The target is an MSP domain-containing protein from a Desulfobacteraceae bacterium.

Target sequence: MNPKVARLIGQAGDTIETDITITPPAINKFDITSVEAKDGAHIRFKMGEKVKSDPQRFILHISNLKPDPGRYFDKITLTTTSTLSPEISIRVFGIIREK

Starting binder sequence: EDFTIEYNSEEDQIVVIIYDRLFDVLEDENMSEEEKERAYRRLARELRRLFREFGIPEEEQRELMEEFRFTYRYFLRERAQ

The predicted pose of the binder on its target:
């Protein structure tokens, strides 16, 4: 089961981050060639450095940038070299509460 | 699917599965508001079942259920408009 949802829940002013680890199968390895957000207004995201391990793993780091209380929705799309999974879309939602 | 996704928190691992289904419900243009409410209630029961199965402390369960309800109500308005 591969849920494609990232939660950024916390209080305004706090550091609110989440990491997502993506592991391609050994028999159909792929690379991630781009990472883009639909909106991008309230999140910072980046792929971590490629870790040479077996299995190959990719870490997507997602951080909240909203400074005040509120809520938002976004979507991050990863473009891959896989013919089976050429795009991976991750829904992102933030719930930033008052301190 | 041909890959695995893992989250950095066990709590996130447990709840993101149900959130994924919740967003599918919220985004379904063919469901009535009543059908979405019924689907939400089913997902809430499943989430409580998972909390019991994984032994989540009772106070933490209350906080997560409040979060889940809040998410449904907030994003239902966003999708309905």
């Amino acid at each position: 089961m591969n849920p494609k949802v990232a939660r950024l829940i916390g209080q305004a002013g706090d550091t609110i981050e989440t990491d997502i680890t993506i592991t391609p199968p050994a028999i159909n390895k792929f690379d991630i060639t781009s990472v883009e957000a639909k909106d991008g207004a309230h999140i910072r995201f980046k792929m971590g450095e490629k870790v040479k391990s077996d299995p190959q793993r990719f870490i997507l780091h997602i951080s909240n940038l909203k400074p005040d209380p509120g809520r938002y929705f976004d979507k991050i799309t990863l473009t891959t070299t896989s013919t089976l999974s050429p795009e991976i879309s991750i829904r992102v939602f933030g719930i930033i509460r008052e301190k | 699917e041909d890959f695995t996704i893992e989250y950095n928190s066990e709590e996130d691992q447990i709840v993101v599965i149900i959130y994924d289904r919740l967003f599918d419900v919220l985004e379904d243009e063919n469901m009535s508001e009543e059908e979405k409410e019924r689907a939400y209630r089913r997902l809430a029961r499943e989430l409580r079942r998972l909390f019991r199965e994984f032994g989540i402390p009772e106070e933490e369960q209350r906080e997560l259920m409040e979060e889940f309800r809040f998410t449904y109500r907030y994003f239902l308005r966003e999708r309905a408009q």

The structures, and each mutation's effect on binding, are computed rather than measured.

## E27N and E67Y

What happens when the binder takes E27N in helix 1 and E67Y in helix 3? Predicted binding is sharply reduced, so the starting design remains the parent, the best design so far. Its E27 forms a salt bridge with target R91, while its E67 pairs with target R7 and touches I9. The mutant cannot be placed reliably on the target. Losing both acids is a plausible cause, but their effects cannot be separated.

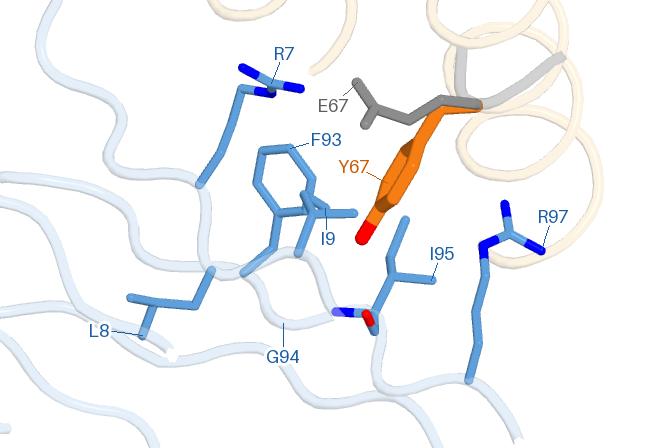
Binder E67Y overlaid on the parent's pose near target R7, I9, F93 and I95, with the old side chain gray, the new one orange and target residues blue. The close-ups each come from a single predicted structure, whose polar contacts are dashed; some don't hold up in repeat predictions, and the text doesn't count them.

## E63Q

Does E63Q, which turns an acid in helix 3 into an amide, make a difference? It is computed to be unfavorable and is dropped. Binder E63 has no consistent contact with the target, yet the mutant's binding position becomes uncertain. The contacts do not explain this result.

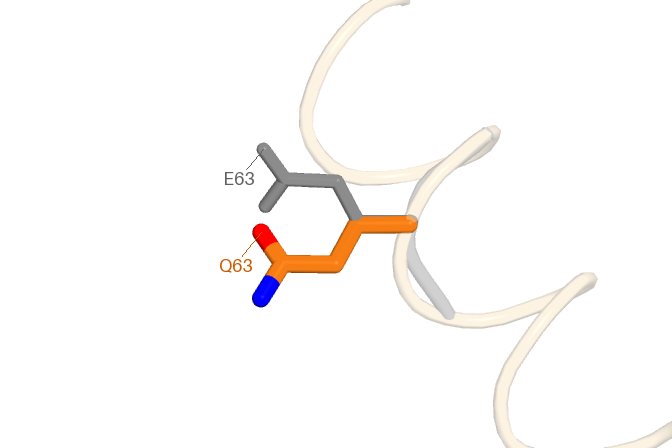
Binder E63Q overlaid on the parent's pose, with no target residue near enough to draw.

## L64R and T71I

What about L64R and T71I, both in helix 3? The pair is predicted to stabilize the complex, and this mutant becomes the parent. Binder I71 rests against target F93 as the threonine did, and a wholly nonpolar side chain probably suits that ring better. Binder L64 only grazed target R7, and R64 now puts a like charge beside it, which offers no obvious benefit. Elsewhere, binder V16 gains contact with target V5 and R7, and binder E27 pairs with target K75, although some other packing is lost. Neither mutation can be credited alone.

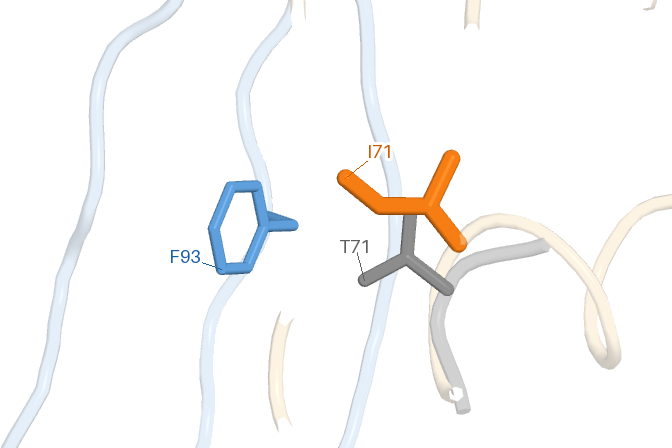
Binder T71I beside target F93, with the old binder overlaid on the new pose.

## D2Q, F3Y and D12N

How does the binder fare with D2Q and F3Y in its N-terminal loop and D12N in helix 1? Predicted binding is reduced, and the parent stays. Binder position 2 moves from target P25 to L84 and S85, while binder Y3 keeps most of the phenylalanine's contacts. Binder N12 offers target R7 a hydrogen bond in place of a salt bridge, and binder E1 loses its links to target N2 and K4. Weaker charge pairing may account for the decline.

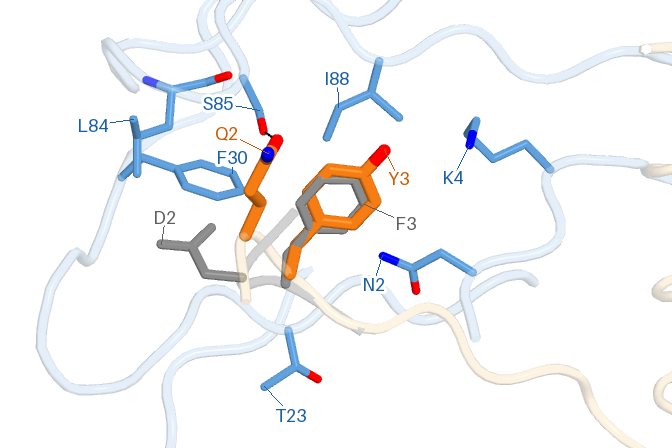
Binder F3Y and D2Q among target N2, K4, F30, L84, S85 and I88.

## F3Q and D20P

Suppose the loop takes F3Q and helix 1 takes D20P: what follows? The combination is predicted to destabilize the complex severely and is discarded. In the parent, binder F3 nestles against target F30 and I88, and binder D20 lies on target P3 and V5 while pairing with R91. No dependable bound structure emerges for the mutant. Glutamine is probably a poor substitute for the ring, and proline both removes a charge and may distort the helix.

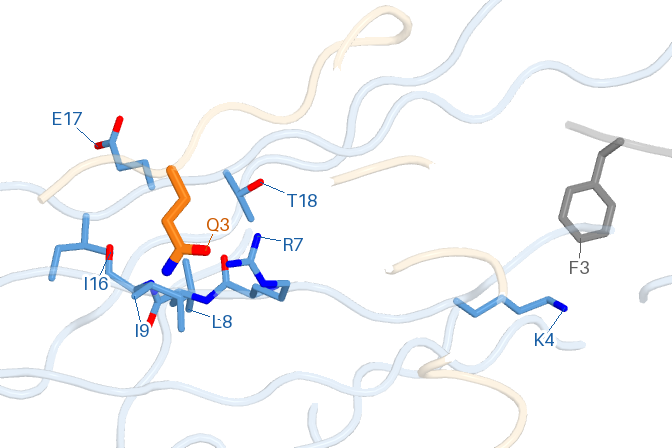
Binder F3Q overlaid on the parent's pose, with target K4, R7, I9, I16 and E17 among the residues drawn.

## E6Y and E27R

What do E6Y in the binder's strand and E27R in helix 1 do together? They are computed to be strongly unfavorable, with no reliable placement on the target, and neither is kept. Binder E6 bonds to target T21 backbone to backbone, which tyrosine could in principle also do. Binder E27 pairs with target K75 and R91, so an arginine there would face two positive charges. Repulsion is a reasonable explanation, though E6Y may contribute.

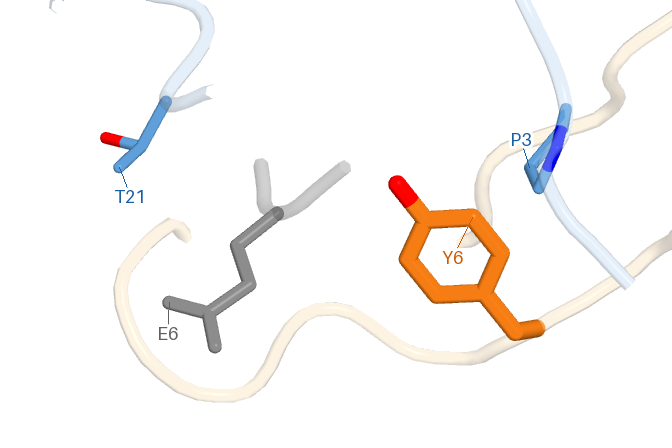
Binder E6Y overlaid on the parent's pose near target P3 and T21.

## F3Y and V16L

And if F3Y returns, this time with V16L in helix 1? Predicted binding is improved, and both mutations are carried forward. Binder Y3 keeps an aromatic ring against target F30, S85 and I88, and binder L16 covers target P3, V5 and R7, as the valine did. Binder F70 and I71 also gain contact with target F73. Slightly larger side chains of similar character may fit these surfaces better. F3Y has now appeared in both a gain and a loss, so its own effect remains uncertain.

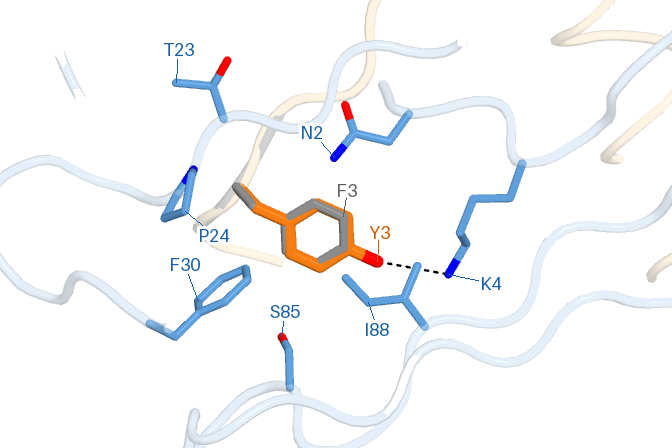
Binder F3Y near target N2, K4, F30, S85 and I88.

## Y3E, D20N and F23M

What would you expect from Y3E in the loop with D20N and F23M in helix 1? Predicted binding is greatly reduced, and the parent is retained. The mutant has no trustworthy bound arrangement, so the old contacts are the only guide. Y3E puts a charge where a ring met nonpolar target F30 and I88. D20N removes a salt bridge to target R91, and F23M removes a ring that lay across target V5, F73 and R91. Any of these could be costly.

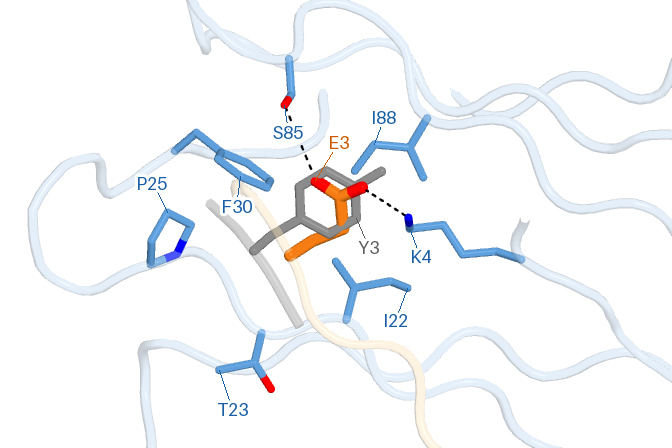
Binder Y3E with target K4, P25, F30, S85 and I88.

## D20Y and D24Y

How do two tyrosines in helix 1, D20Y and D24Y, compare with the aspartates? They are computed to be unfavorable and are set aside. Both binder aspartates form salt bridges with target R91. Binder Y20 instead spreads over target M1, P3, K4 and V5, while binder Y24 finds no lasting partner. The added packing apparently does not make up for the lost charge pairs.

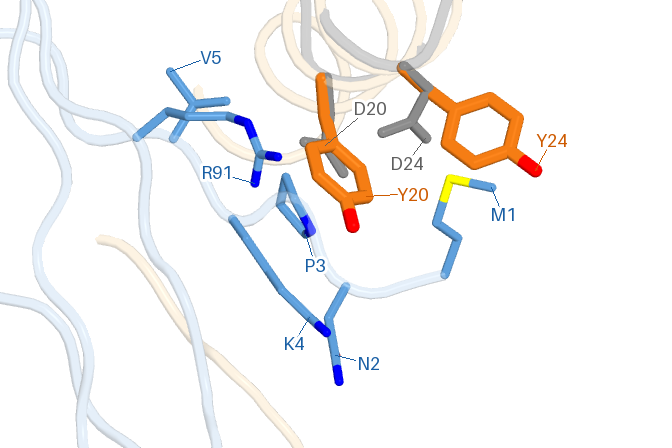
Binder D20Y and D24Y near target M1, P3, K4, V5 and R91.

## E1N and E63Q

What happens when E63Q is tried again, alongside E1N at the N terminus? This mutant is predicted to stabilize the complex and becomes the parent. Binder N1 gives up the glutamate's hydrogen bond to target N2 and salt bridge to target K4, while binder Q63 only brushes target R7, I9 and R97. These contacts do not account for the gain. E63Q alone was unfavorable in the starting design, so its effect may depend on the surrounding sequence, or E1N may outweigh it.

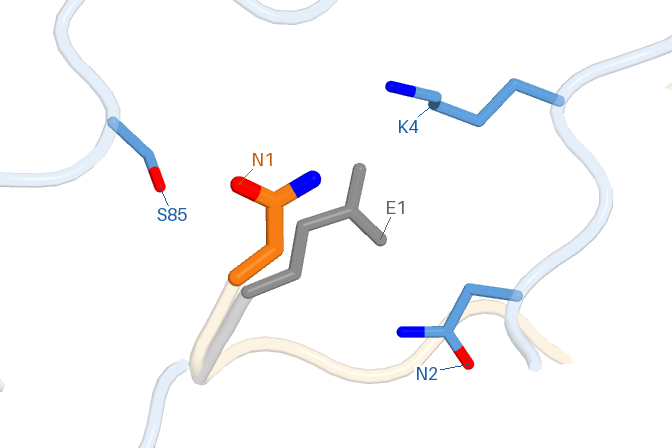
Binder E1N beside target N2, K4 and S85.

## E67L

What does E67L in helix 3 do by itself? It is predicted to destabilize the complex greatly, so the glutamate stays. Binder E67 does two jobs, pairing with target R7 and lying against target I9, F93 and I95. Leucine keeps only the I95 contact, and binder F70 loses its hold on target F93 and I95. Despite its nonpolar neighbors, this position seems to need a side chain that can also meet the arginine's charge, which fits the earlier mutant containing E67Y.

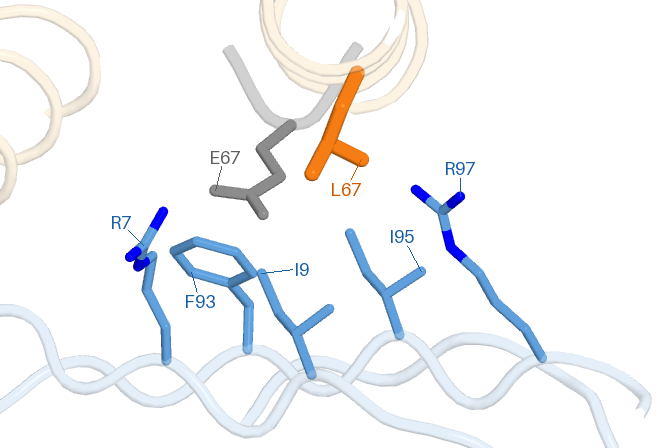
Binder E67L among target R7, I9, F93, I95 and R97.

## Y74N

Does shrinking a helix 3 side chain with Y74N matter? Predicted binding is improved, and the mutation is kept. Both tyrosine and asparagine merely skim target R71 and F73. The differences lie elsewhere: binder I5 gains contact with target N2, binder D20 bonds to the backbone of target K4, and binder R64 leans on target R7, while other contacts lapse. A small shift in fit may be responsible, since nothing at position 74 explains the gain.

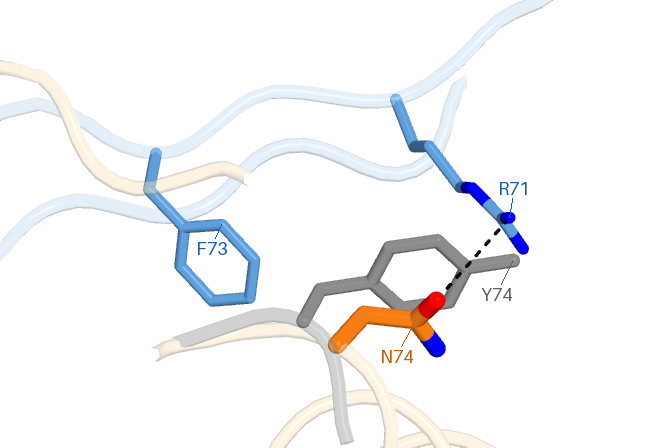
Binder Y74N near target R71 and F73.

## D2E, L16K and E27D

Where does D2E in the loop lead, combined with L16K and E27D in helix 1? The set is computed to be highly unfavorable and is dropped, its bound position unresolved. D2E lengthens a side chain that hydrogen bonds to target S82 and S85, and E27D shortens one that reaches target R91. L16K introduces a charge where leucine meets target P3, not far from target R7. Either altered reach or the new charge could be to blame.

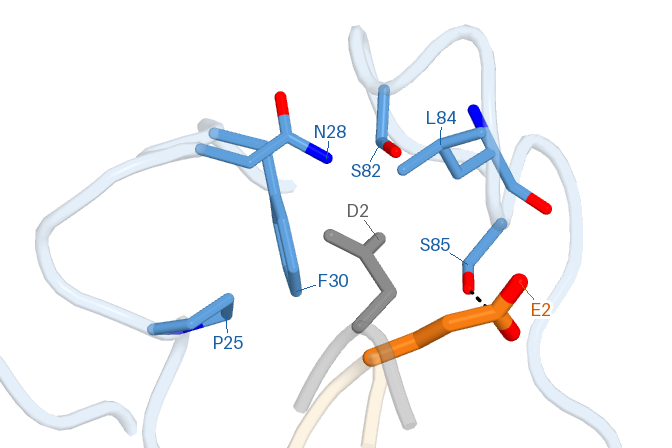
Binder D2E near target P25, N28, S82, L84 and S85.

## N1S, D2N and E78M

What of N1S and D2N in the loop, with E78M in helix 3? Together they are computed to be favorable, giving a new parent. Binder S1 hydrogen bonds to target N2, which the asparagine hardly reached. Binder position 2 loses its hydrogen bonds and keeps only its contact with target L84, while binder Y3 gains a hydrogen bond to target K4. Binder M78 lies on target F73 as the glutamate did, and methionine plausibly suits an aromatic surface better. Each mutation's share is unknown.

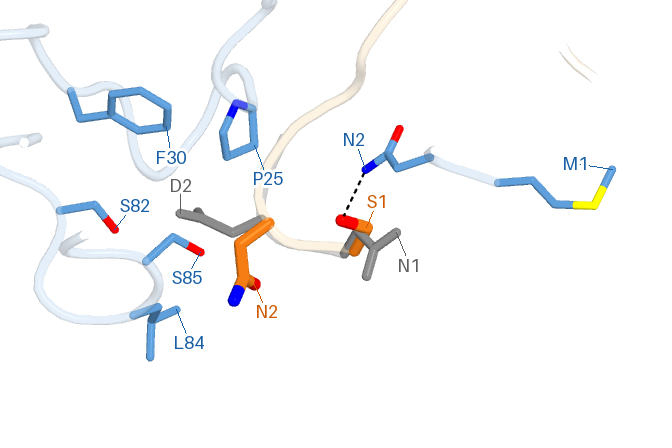
Binder D2N and N1S near target M1, N2, P25, L84 and S85.

## F75Y and R79A

Do F75Y and R79A, near the end of helix 3, shift the balance? Predicted binding is essentially unchanged, and the parent stands. Either ring at binder position 75 rests on target F73. Binder R79 scarcely reaches target K38, whereas A79 makes a backbone hydrogen bond to it and touches target F73. New contacts do not always bring a predicted gain.

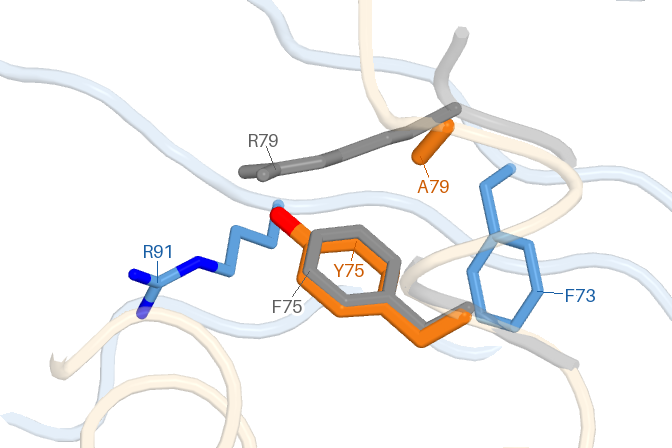
Binder F75Y and R79A with target F73 and R91.

## E6T, F75Y and L76E

How about E6T in the strand, with F75Y and L76E in helix 3? The combination is computed to be roughly neutral and is not adopted. Binder T6 preserves the backbone pairing with target T21, suggesting that glutamate is not required there. Binder Y75 still meets target F73, and position 76 has no consistent target contact before or after.

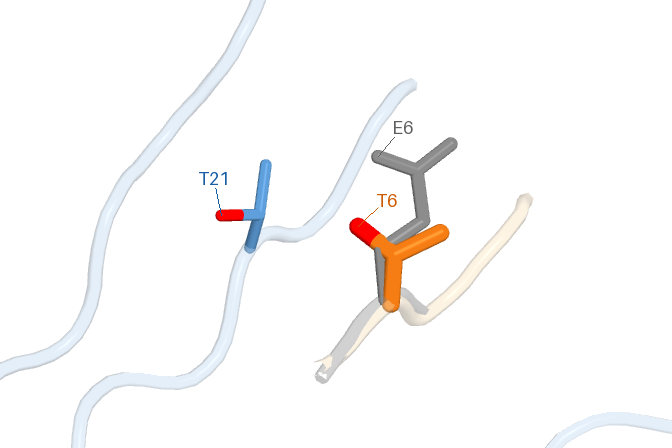
Binder E6T beside target T21.

## R73Y and F75Y

What comes of pairing R73Y with F75Y in helix 3? Predicted binding is about the same, so the parent is kept. Neither side chain at binder position 73 engages the target steadily. Binder Y75 stays on target F73 and adds a hydrogen bond to target R91, but binder E27 loses its salt bridge to that arginine and binder R64 no longer leans on target R7. The gain and losses may offset each other.

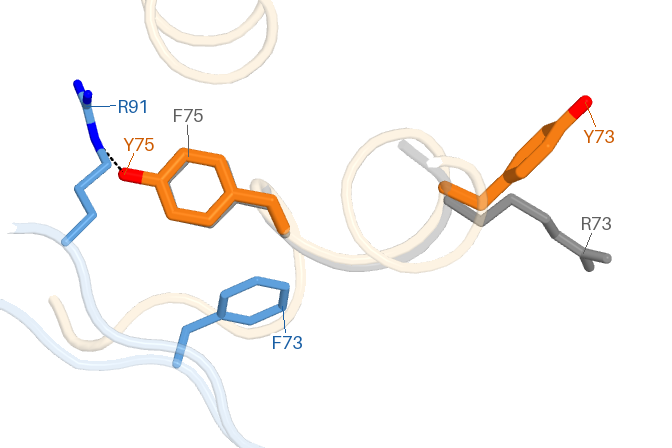
Binder F75Y and R73Y with target F73 and R91.

## What the predictions favor

The best design is the mutant that introduced N1S, D2N and E78M. Relative to the start it carries E1S, D2N, F3Y, V16L, E63Q, L64R, T71I, Y74N and E78M. Its predicted binding is greatly improved, and its interface is modelled with confidence.

Final binder sequence: SNYTIEYNSEEDQIVLIIYDRLFDVLEDENMSEEEKERAYRRLARELRRLFREFGIPEEEQRQRMEEFRFIYRNFLRMRAQ

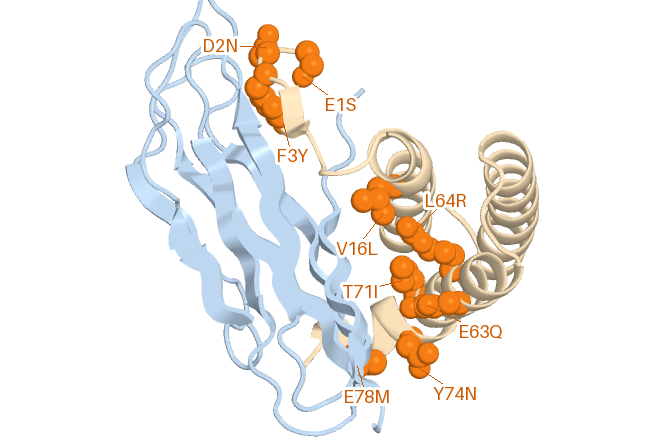
The final complex, with the target pale blue, the binder pale orange and side chains that differ from the start as orange spheres.

The predictions favor acids facing the target's arginines. The clearest case is binder E67, opposite target R7. Binder D20, D24 and E27 surround target R91, although none was mutated alone and one mutant loses the E27 salt bridge at no net cost.

They also favor nonpolar cover for the target's nonpolar surfaces. That means an aromatic ring at binder position 3 for target F30 and I88, an aliphatic side chain at 16 for target P3, and rings at 7, 19 and 23 around target V5. Binder F70, I71, F75 and M78 gather on target F73, with I71 also reaching F93, and tyrosine is tolerated at 75. Binder positions 4 and 6 pair with target T23 and T21 through the backbone, and either glutamate or threonine serves at 6.

The predictions argue against removing or reversing those acids, placing a charge at binder position 3 or 16, giving up the rings at 3 and 23, or putting proline in helix 1. Apart from E67L, these warnings come from mutations made in combination, so they are less certain for any one position.